Client: This site on an SRPBCC family protein is mostly leucine and valine, with a couple of glutamates and some accessible backbone. How does a binder cover so much greasy surface while satisfying the polar groups within it?

The target sequence: MAEHRFSAQITIARPPEAVFAWVADYKHVAEVLEGVERWEPLQRETRGRGSRFDVSMSALGLPLENVLVLDRWEEPSCIGWRSESGLLRQSGRWDFRPRGEATEVSLSIGYVPPLGVVGQLVAGEVDTLVRDRLQHALEEMKRILERDP

The starting design, a 92-residue minibinder: MEEIIEEDVEGITFKEAKQFIQLLFFVLKRRYGPKGYVVEEEEFEEDGKVRLRVEVLDDDEPVLVVELAFPKEAKNSKEPQKAYLRYRRVLR

Backbone model:
């Protein structure tokens, strides 16, 4: 029942519309999240509420599979998702807030350890993994977006 | 002191349970293996069910057991199933 939730923030020297547009392309998100093995749309549309993705991510050497659905889409300020099924119920949210001509990007990810006390047996390791992946994704995204072609 | 939980769990597919049990195995092996415990993972059929089990053993004595039991047909289904959870832990 208790959700484990993590967030991180970073400032990117690009306007919110540019940062949102970059994150809105699912292939970009798949590139900055460590452990992505597969991230494929399940329909023609890849943007907006209701878009679903078949995702496989490595956790501690094991592929974990989920279907994720975008459940919030507010241009240029917010993209949210939740897992549709699976033992590891997760959700997340990108927020893009103006900071002068730059953007404060917040990424929040939560999950519920499954099976009560059984899920707690792995929660420490999963917490560390999620926290590290959040930080890495934001740092990599800043590096990419601030490197003008 | 011994902690025991036995209950029905709904809304889980066999594939999801197997992935979680494998994750649990690797975590427990990394945590307890260096301390001299044996950690084992099994998938087997017993009593008309398919069972996914992880155990931590201290000198051949189980000190932690996690098992999910499914109807045998669940192995080939993509639908959520009702499974039976058995969790047993000897407090240390």
């Amino acid at each position: 029942m208790a959700e484990h939730r993590f967030s991180a923030q970073i400032t990117i020297a690009r306007p919110p519309e540019a940062v949102f547009a970059w994150v809105a392309d699912y292939k970009h998100v798949a590139e900055v999240l460590e452990g992505v093995e597969r991230w494929e749309p399940l329909q023609r549309e890849t943007r907006g509420r209701g878009s679903r993705f078949d995702v496989s991510m490595s956790a501690l050497g094991l592929p974990l599979e989920n279907v994720l659905v975008l459940d919030r889409w507010e241009e240029p300020s917010c993209i949210g998702w939740r897992s549709e099924s699976g033992l590891l119920r997760q959700s997340g949210r990108w927020d893009f807030r103006p900071r002068g001509e730059a953007t404060e990007v917040s990424l929040s990810i939560g999950y519920v350890p499954p099976l009560g006390v059984v899920g707690q047996l792995v929660a420490g390791e999963v917490d560390t993994l999620v926290r590290d992946r959040l930080q890495h994704a934001l740092e990599e995204m800043k590096r990419i977006l601030e490197r003008d072609p | 002191m011994e902690e025991i939980i036995e209950e029905d769990v709904e809304g889980i597919t066999f594939k999801e349970a197997k992935q979680f049990i494998q994750l649990l195995f690797f975590v427990l092996k990394r945590r307890y293996g260096p301390k001299g415990y044996v950690v084992e993972e099994e998938e087997f059929e017993e009593d008309g069910k398919v069972r996914l089990r992880v155990e931590v053993l201290d000198d051949d004595e189980p000190v932690l057991v996690v098992e999910l039991a499914f109807p045998k047909e669940a192995k080939n289904s993509k639908e959520p199933q009702k499974a039976y959870l058995r969790y047993r832990r000897v407090l240390r």

Consultant: It lays its first helix across the site, while its strands add nonpolar contacts around target Leu115, Val117, Val118 and Leu121. Both the structures and the changes in binding are computed, not measured. Each mutant is compared with the baseline, the best design so far.

Client: Does Arg30→Met weaken the interaction between the binder and the target?

Consultant: No, the predicted interaction is essentially unaffected. Arg30, in the binder's first helix, only grazes target Leu60. Methionine rests against that leucine, but the nonpolar pairing brings no clear benefit, so arginine stays.

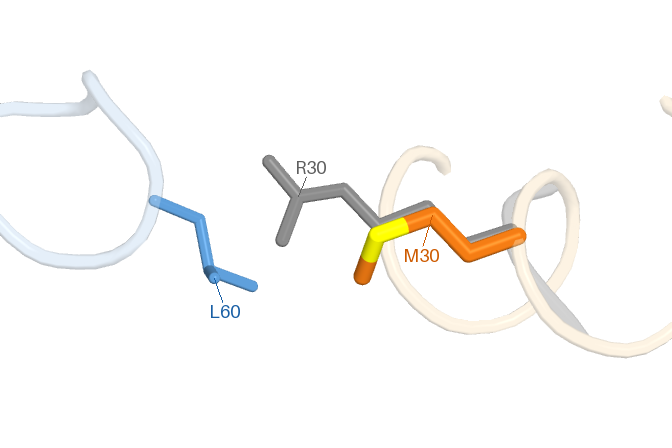
Arg30→Met beside target Leu60, with the old side chain in gray, the new one in orange and the target in blue. In every panel, a dashed line is a polar contact in that particular model; the text follows the consensus of the predictions, so the two can differ.

Client: Does Val9→Leu make the association less stable?

Consultant: Yes, the modelled association becomes less stable. Either residue, on the binder's first strand, contacts target Leu115. Elsewhere, binder Phe20 gains target Gly119, while binder Leu64 loses target Leu121. The longer side chain may shift the fit without finding a new partner of its own. Valine stays.

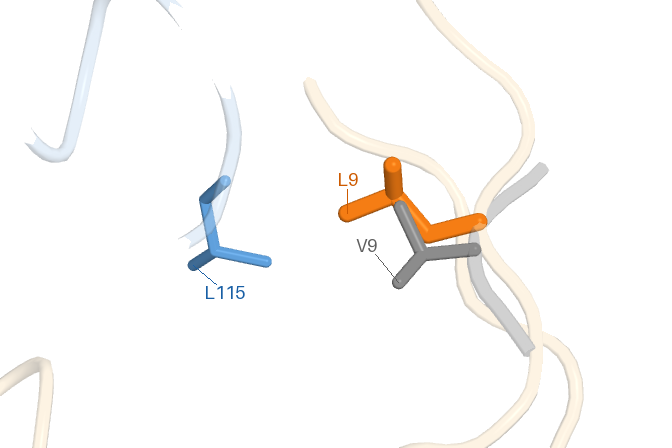
Val9→Leu with target Leu115.

Client: How would Leu23→Lys change the binder's engagement with the target?

Consultant: It is predicted to weaken engagement greatly. Leu23, in the first helix, lies against target Leu60, whereas lysine meets target Leu62. Binder Glu16 gains target Leu87, but binder Gln19 loses both its hydrogen bond to the backbone of target Pro63 and its contact with target Leu64. A charge is probably costly to bury among these leucines, and the replacement is dropped.

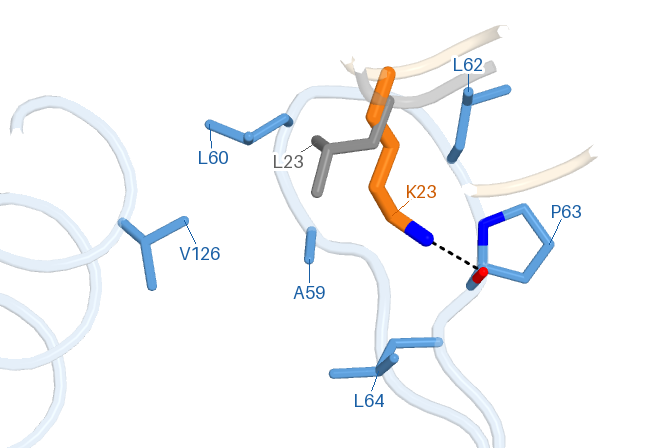
Leu23→Lys among target Ala59, Leu60, Leu62, Pro63, Leu64 and Val126.

Client: With Leu68→Tyr, would the binder hold the target more firmly?

Consultant: No, its predicted hold is far less firm. Leu68, on the fourth strand, just brushes target Leu115. Tyrosine makes fuller contact there, and binder Ile12 switches to that leucine from target Leu87. Binder Phe20 and Leu23 gain contacts, but binder Val9 loses target Leu115 and binder Tyr87 loses target Val117. The bulky ring seems to displace its neighbours, so leucine remains.

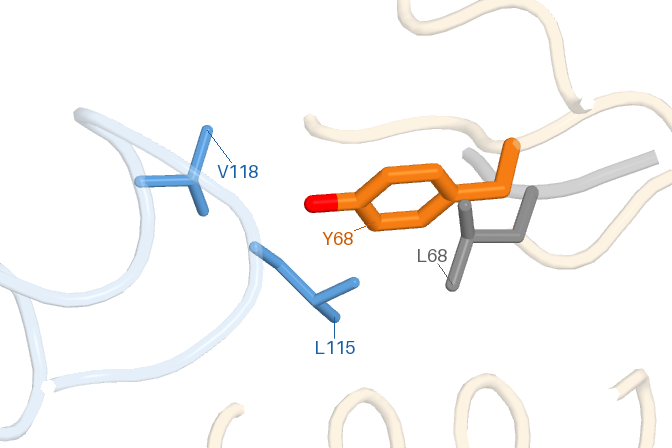
Leu68→Tyr with target Leu115 and Val118.

Client: Good or bad for binding: Phe20→Tyr?

Consultant: Bad, by prediction. From the first helix, Phe20 nestles among target Leu87, Pro114, Leu115, Val118 and Val122. Tyrosine adds a hydrogen bond to the backbone of Pro114 but loses both valines, although binder Leu24 picks up target Val118. Accommodating the hydroxyl probably costs more in nonpolar packing than the bond repays. The baseline keeps phenylalanine.

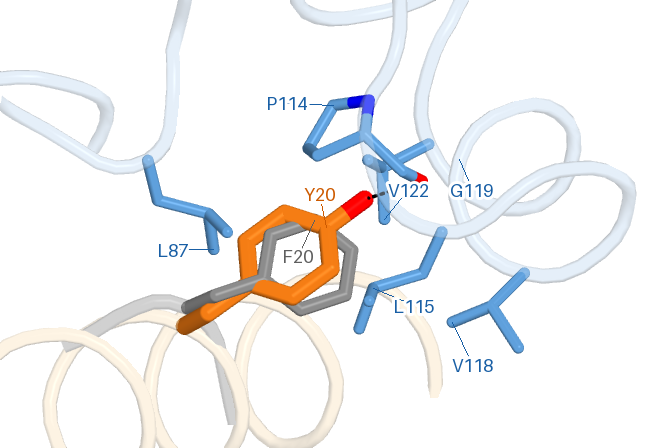
Phe20→Tyr among target Leu87, Pro114, Leu115, Val118, Gly119 and Val122.

Client: Does Lys15→Arg weaken the interaction?

Consultant: No, the computed interaction is about the same. Both side chains form a salt bridge from the first helix to target Glu65, which suggests that either positive group serves. Binder Gln19 loses contact with target Leu64 at no evident cost. Lysine is retained.

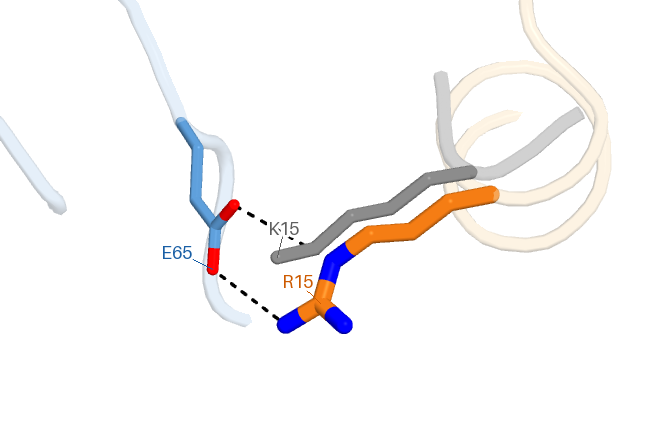
Lys15→Arg with target Glu65.

Client: Does Tyr87→Glu make the association less stable?

Consultant: Yes, it is expected to be far less stable. Binder Tyr87, on the fifth strand, covers target Val117 and Val118, while glutamate hardly reaches target Val118 and Leu121. Binder Leu23 gains target Val122, but binder Ile12 and Leu64 lose contacts, and binder Gln19 loses its hydrogen bond. The likely trouble is trading a broad ring for a charge that these nonpolar side chains cannot satisfy. Tyrosine stays.

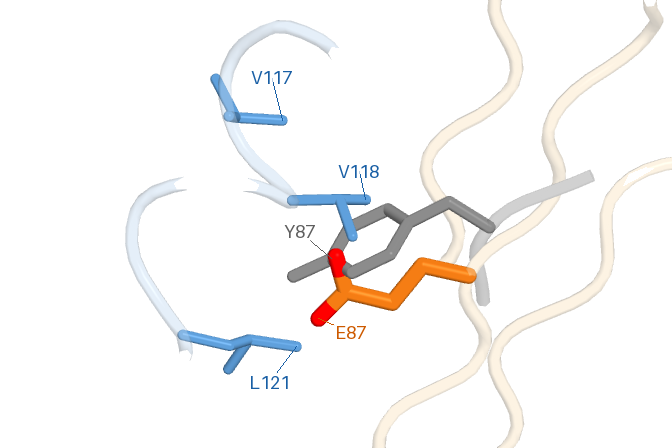
Tyr87→Glu with target Val117, Val118 and Leu121.

Client: How would Ile12→Leu change engagement?

Consultant: It strengthens the predicted engagement. This binder loop residue moves from target Leu87 to target Leu115. Binder Phe20 gains target Gly119 and binder Leu23 gains target Val122, though binder Tyr87 loses target Val117. Leucine has the same size and greasiness as isoleucine but branches farther from the backbone, which may let the neighbouring helix settle better. This mutant becomes the baseline.

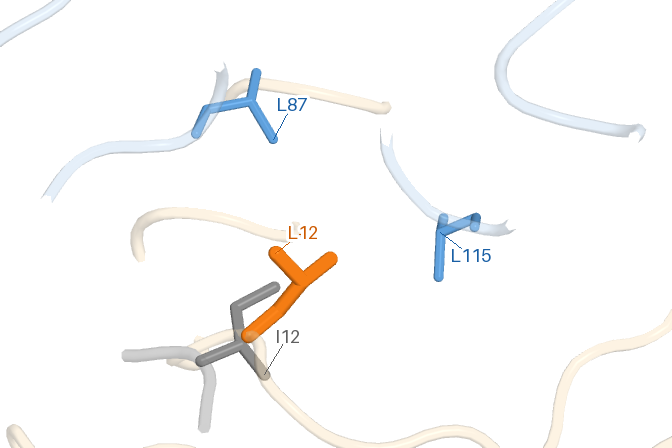
Ile12→Leu with target Leu87 and Leu115.

Client: Would adding Val9→Leu to this baseline give a firmer hold?

Consultant: No, the modelled hold is again less firm. Leucine meets target Leu115 just as valine does, and no other contact changes, so the contacts don't explain the loss. Valine is preferred with either residue at binder position 12, and it stays.

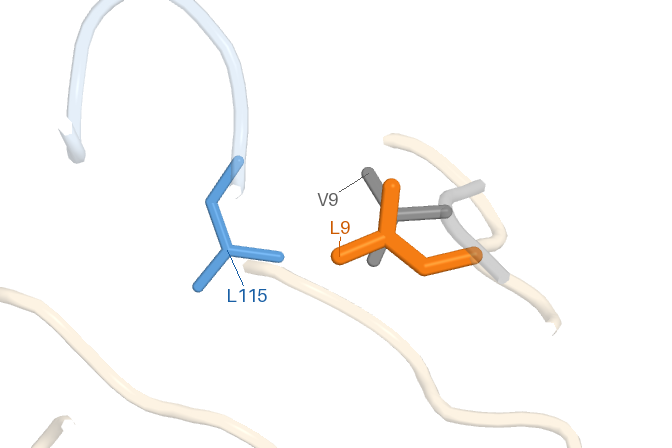
Val9→Leu beside target Leu115.

Client: Good or bad for binding: Val27→Met?

Consultant: Very bad, in the prediction. Val27, in the first helix, touches target Val122 and Glu125. Methionine keeps both and adds target Leu60 and Leu121, while binder Phe26 gains target Leu62. Those gains don't account for the result. Perhaps the longer chain is crowded in a space suited to a compact nonpolar residue. It is not carried forward.

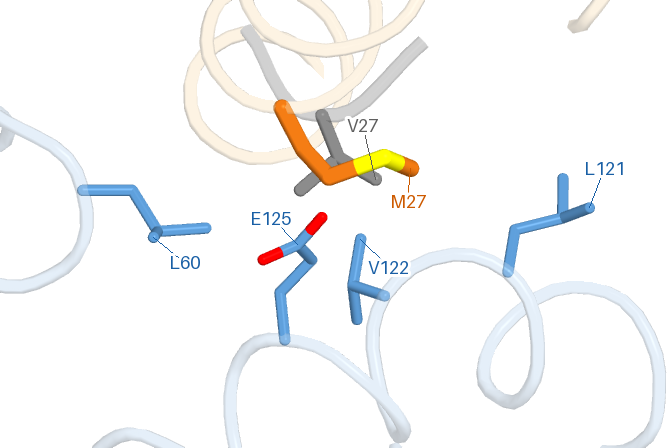
Val27→Met among target Leu60, Leu121, Val122 and Glu125.

Client: Does Glu16→Asn weaken the interaction?

Consultant: Yes, it weakens the computed interaction. Glu16, in the first helix, hydrogen-bonds to the backbone of target Gly86 and lies against that glycine and target Leu87. Asparagine still touches the glycine but loses the bond and the leucine, plausibly because it is shorter. Binder Leu12 and Leu23 also lose target Leu115 and Val122 respectively, though binder Tyr87 regains target Val117. Glutamate remains.

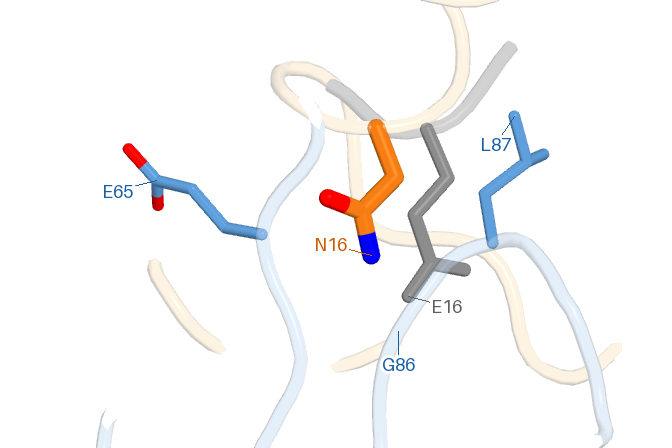
Glu16→Asn with target Glu65, Gly86 and Leu87.

Client: Does Val27→Glu make the association less stable?

Consultant: Yes, predicted stability falls. Glutamate keeps valine's contacts with target Val122 and Glu125, but brings its negative charge close to the latter's. The salt bridge to target Glu125 passes from binder Arg31 to binder Arg30, and binder Leu23 shifts from target Val122 to target Leu62. Repulsion probably contributes, and as with methionine, a longer side chain fares worse than valine, which stays.

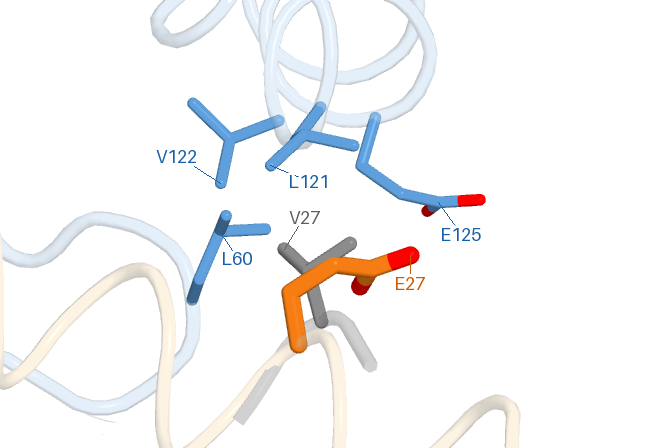
Val27→Glu among target Leu60, Leu121, Val122 and Glu125.

Client: How would Phe26→Lys change engagement?

Consultant: It strengthens the modelled engagement. In the current baseline, Phe26 in the first helix only skims target Leu60 and Leu62, whereas lysine lies against both. No salt bridge appears, so its flexible hydrocarbon stem may cover the leucines while its charged tip stays in water, an arrangement perhaps unavailable at binder position 23. Lys26 joins Leu12 in the baseline.

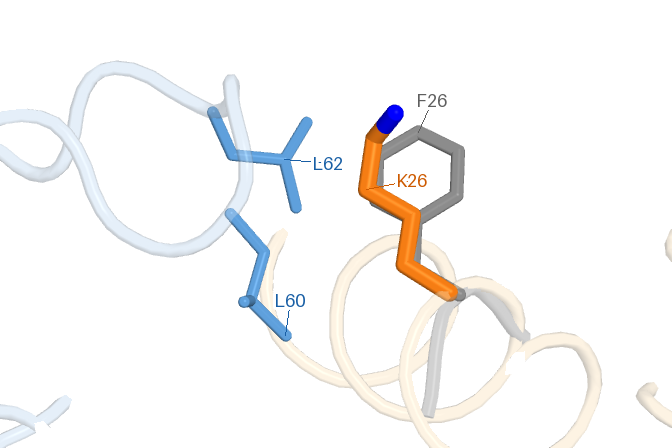
Phe26→Lys with target Leu60 and Leu62.

Client: With Gln22→Met, would the binder hold on more firmly?

Consultant: No, it is expected to hold about as firmly as before. Both residues reach from the first helix to target Leu62, and the greasier one finds no new partner. Glutamine is kept.

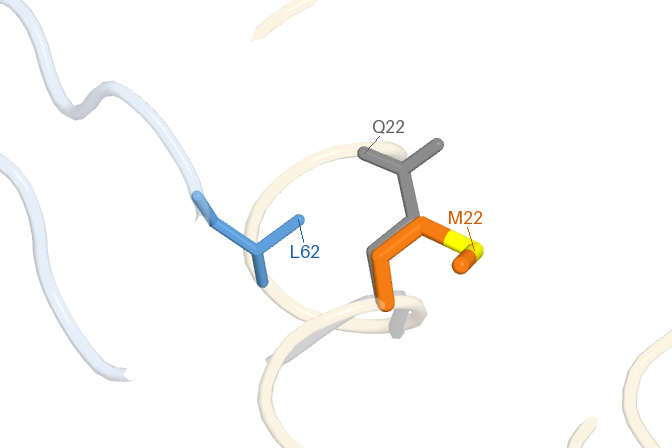
Gln22→Met with target Leu62.

Client: Good or bad for binding: Gly33→Glu?

Consultant: Neither, by prediction. At this position in the first helix, neither glycine nor glutamate makes lasting contact with the target, so the added charge probably sits in solvent. The baseline is unchanged.

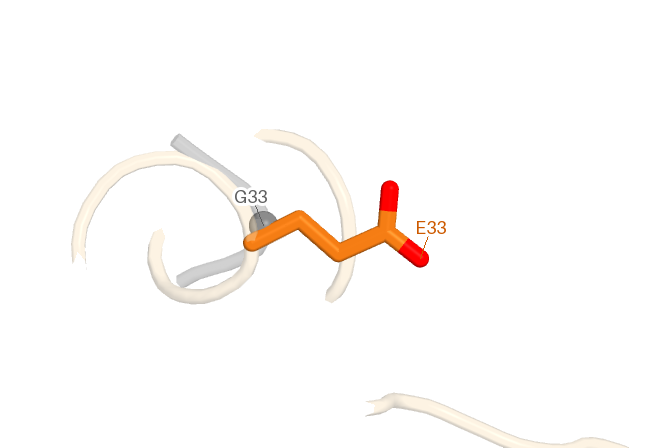
Gly33→Glu, with no target residue near enough to be drawn.

Client: Which design comes out best overall?

Consultant: The one carrying Ile12→Leu/Phe26→Lys. It is predicted to bind better than the starting design, and its interface is modelled with confidence.

Its sequence: MEEIIEEDVEGLTFKEAKQFIQLLFKVLKRRYGPKGYVVEEEEFEEDGKVRLRVEVLDDDEPVLVVELAFPKEAKNSKEPQKAYLRYRRVLR

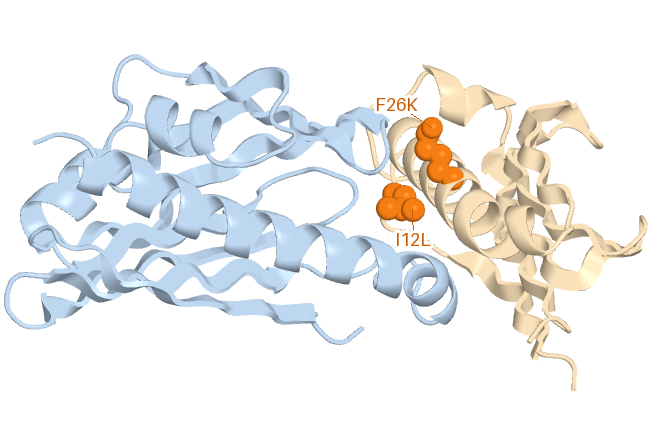
The whole final complex, with the target in pale blue, the binder in pale orange and the side chains from Ile12→Leu/Phe26→Lys as orange spheres.

Client: So what does this target want from a binder?

Consultant: The predictions favor a closely fitted nonpolar core. On the binder's helix, that means Phe20 in the pocket around target Leu115, Val118 and Val122, an uncharged Leu23 and a compact Val27. From the binder's strands and loop, they favor the ring of Tyr87 over target Val118 and Leu121, with Val9, Leu12 and Leu68 around target Leu115. Binder Leu24, Val66 and Leu85 add packing, though no mutant tests them.

Around that core, they favor long polar side chains on the binder: Glu16 reaching the backbone of target Gly86, and Lys26 lying across target Leu60 and Leu62. Lysine or arginine at binder position 15 pairs with target Glu65, and the untested binder Arg31 pairs with target Glu125. The replacements at binder positions 22, 30 and 33 make little difference.

In the binder, the predictions disfavor lysine at 23, glutamate at 27 or 87, extra bulk at 9, 27 or 68, a hydroxyl on the ring at 20 and the shorter asparagine at 16. An added contact or hydrogen bond is not enough by itself, since several mutants gain one and are still predicted to bind worse.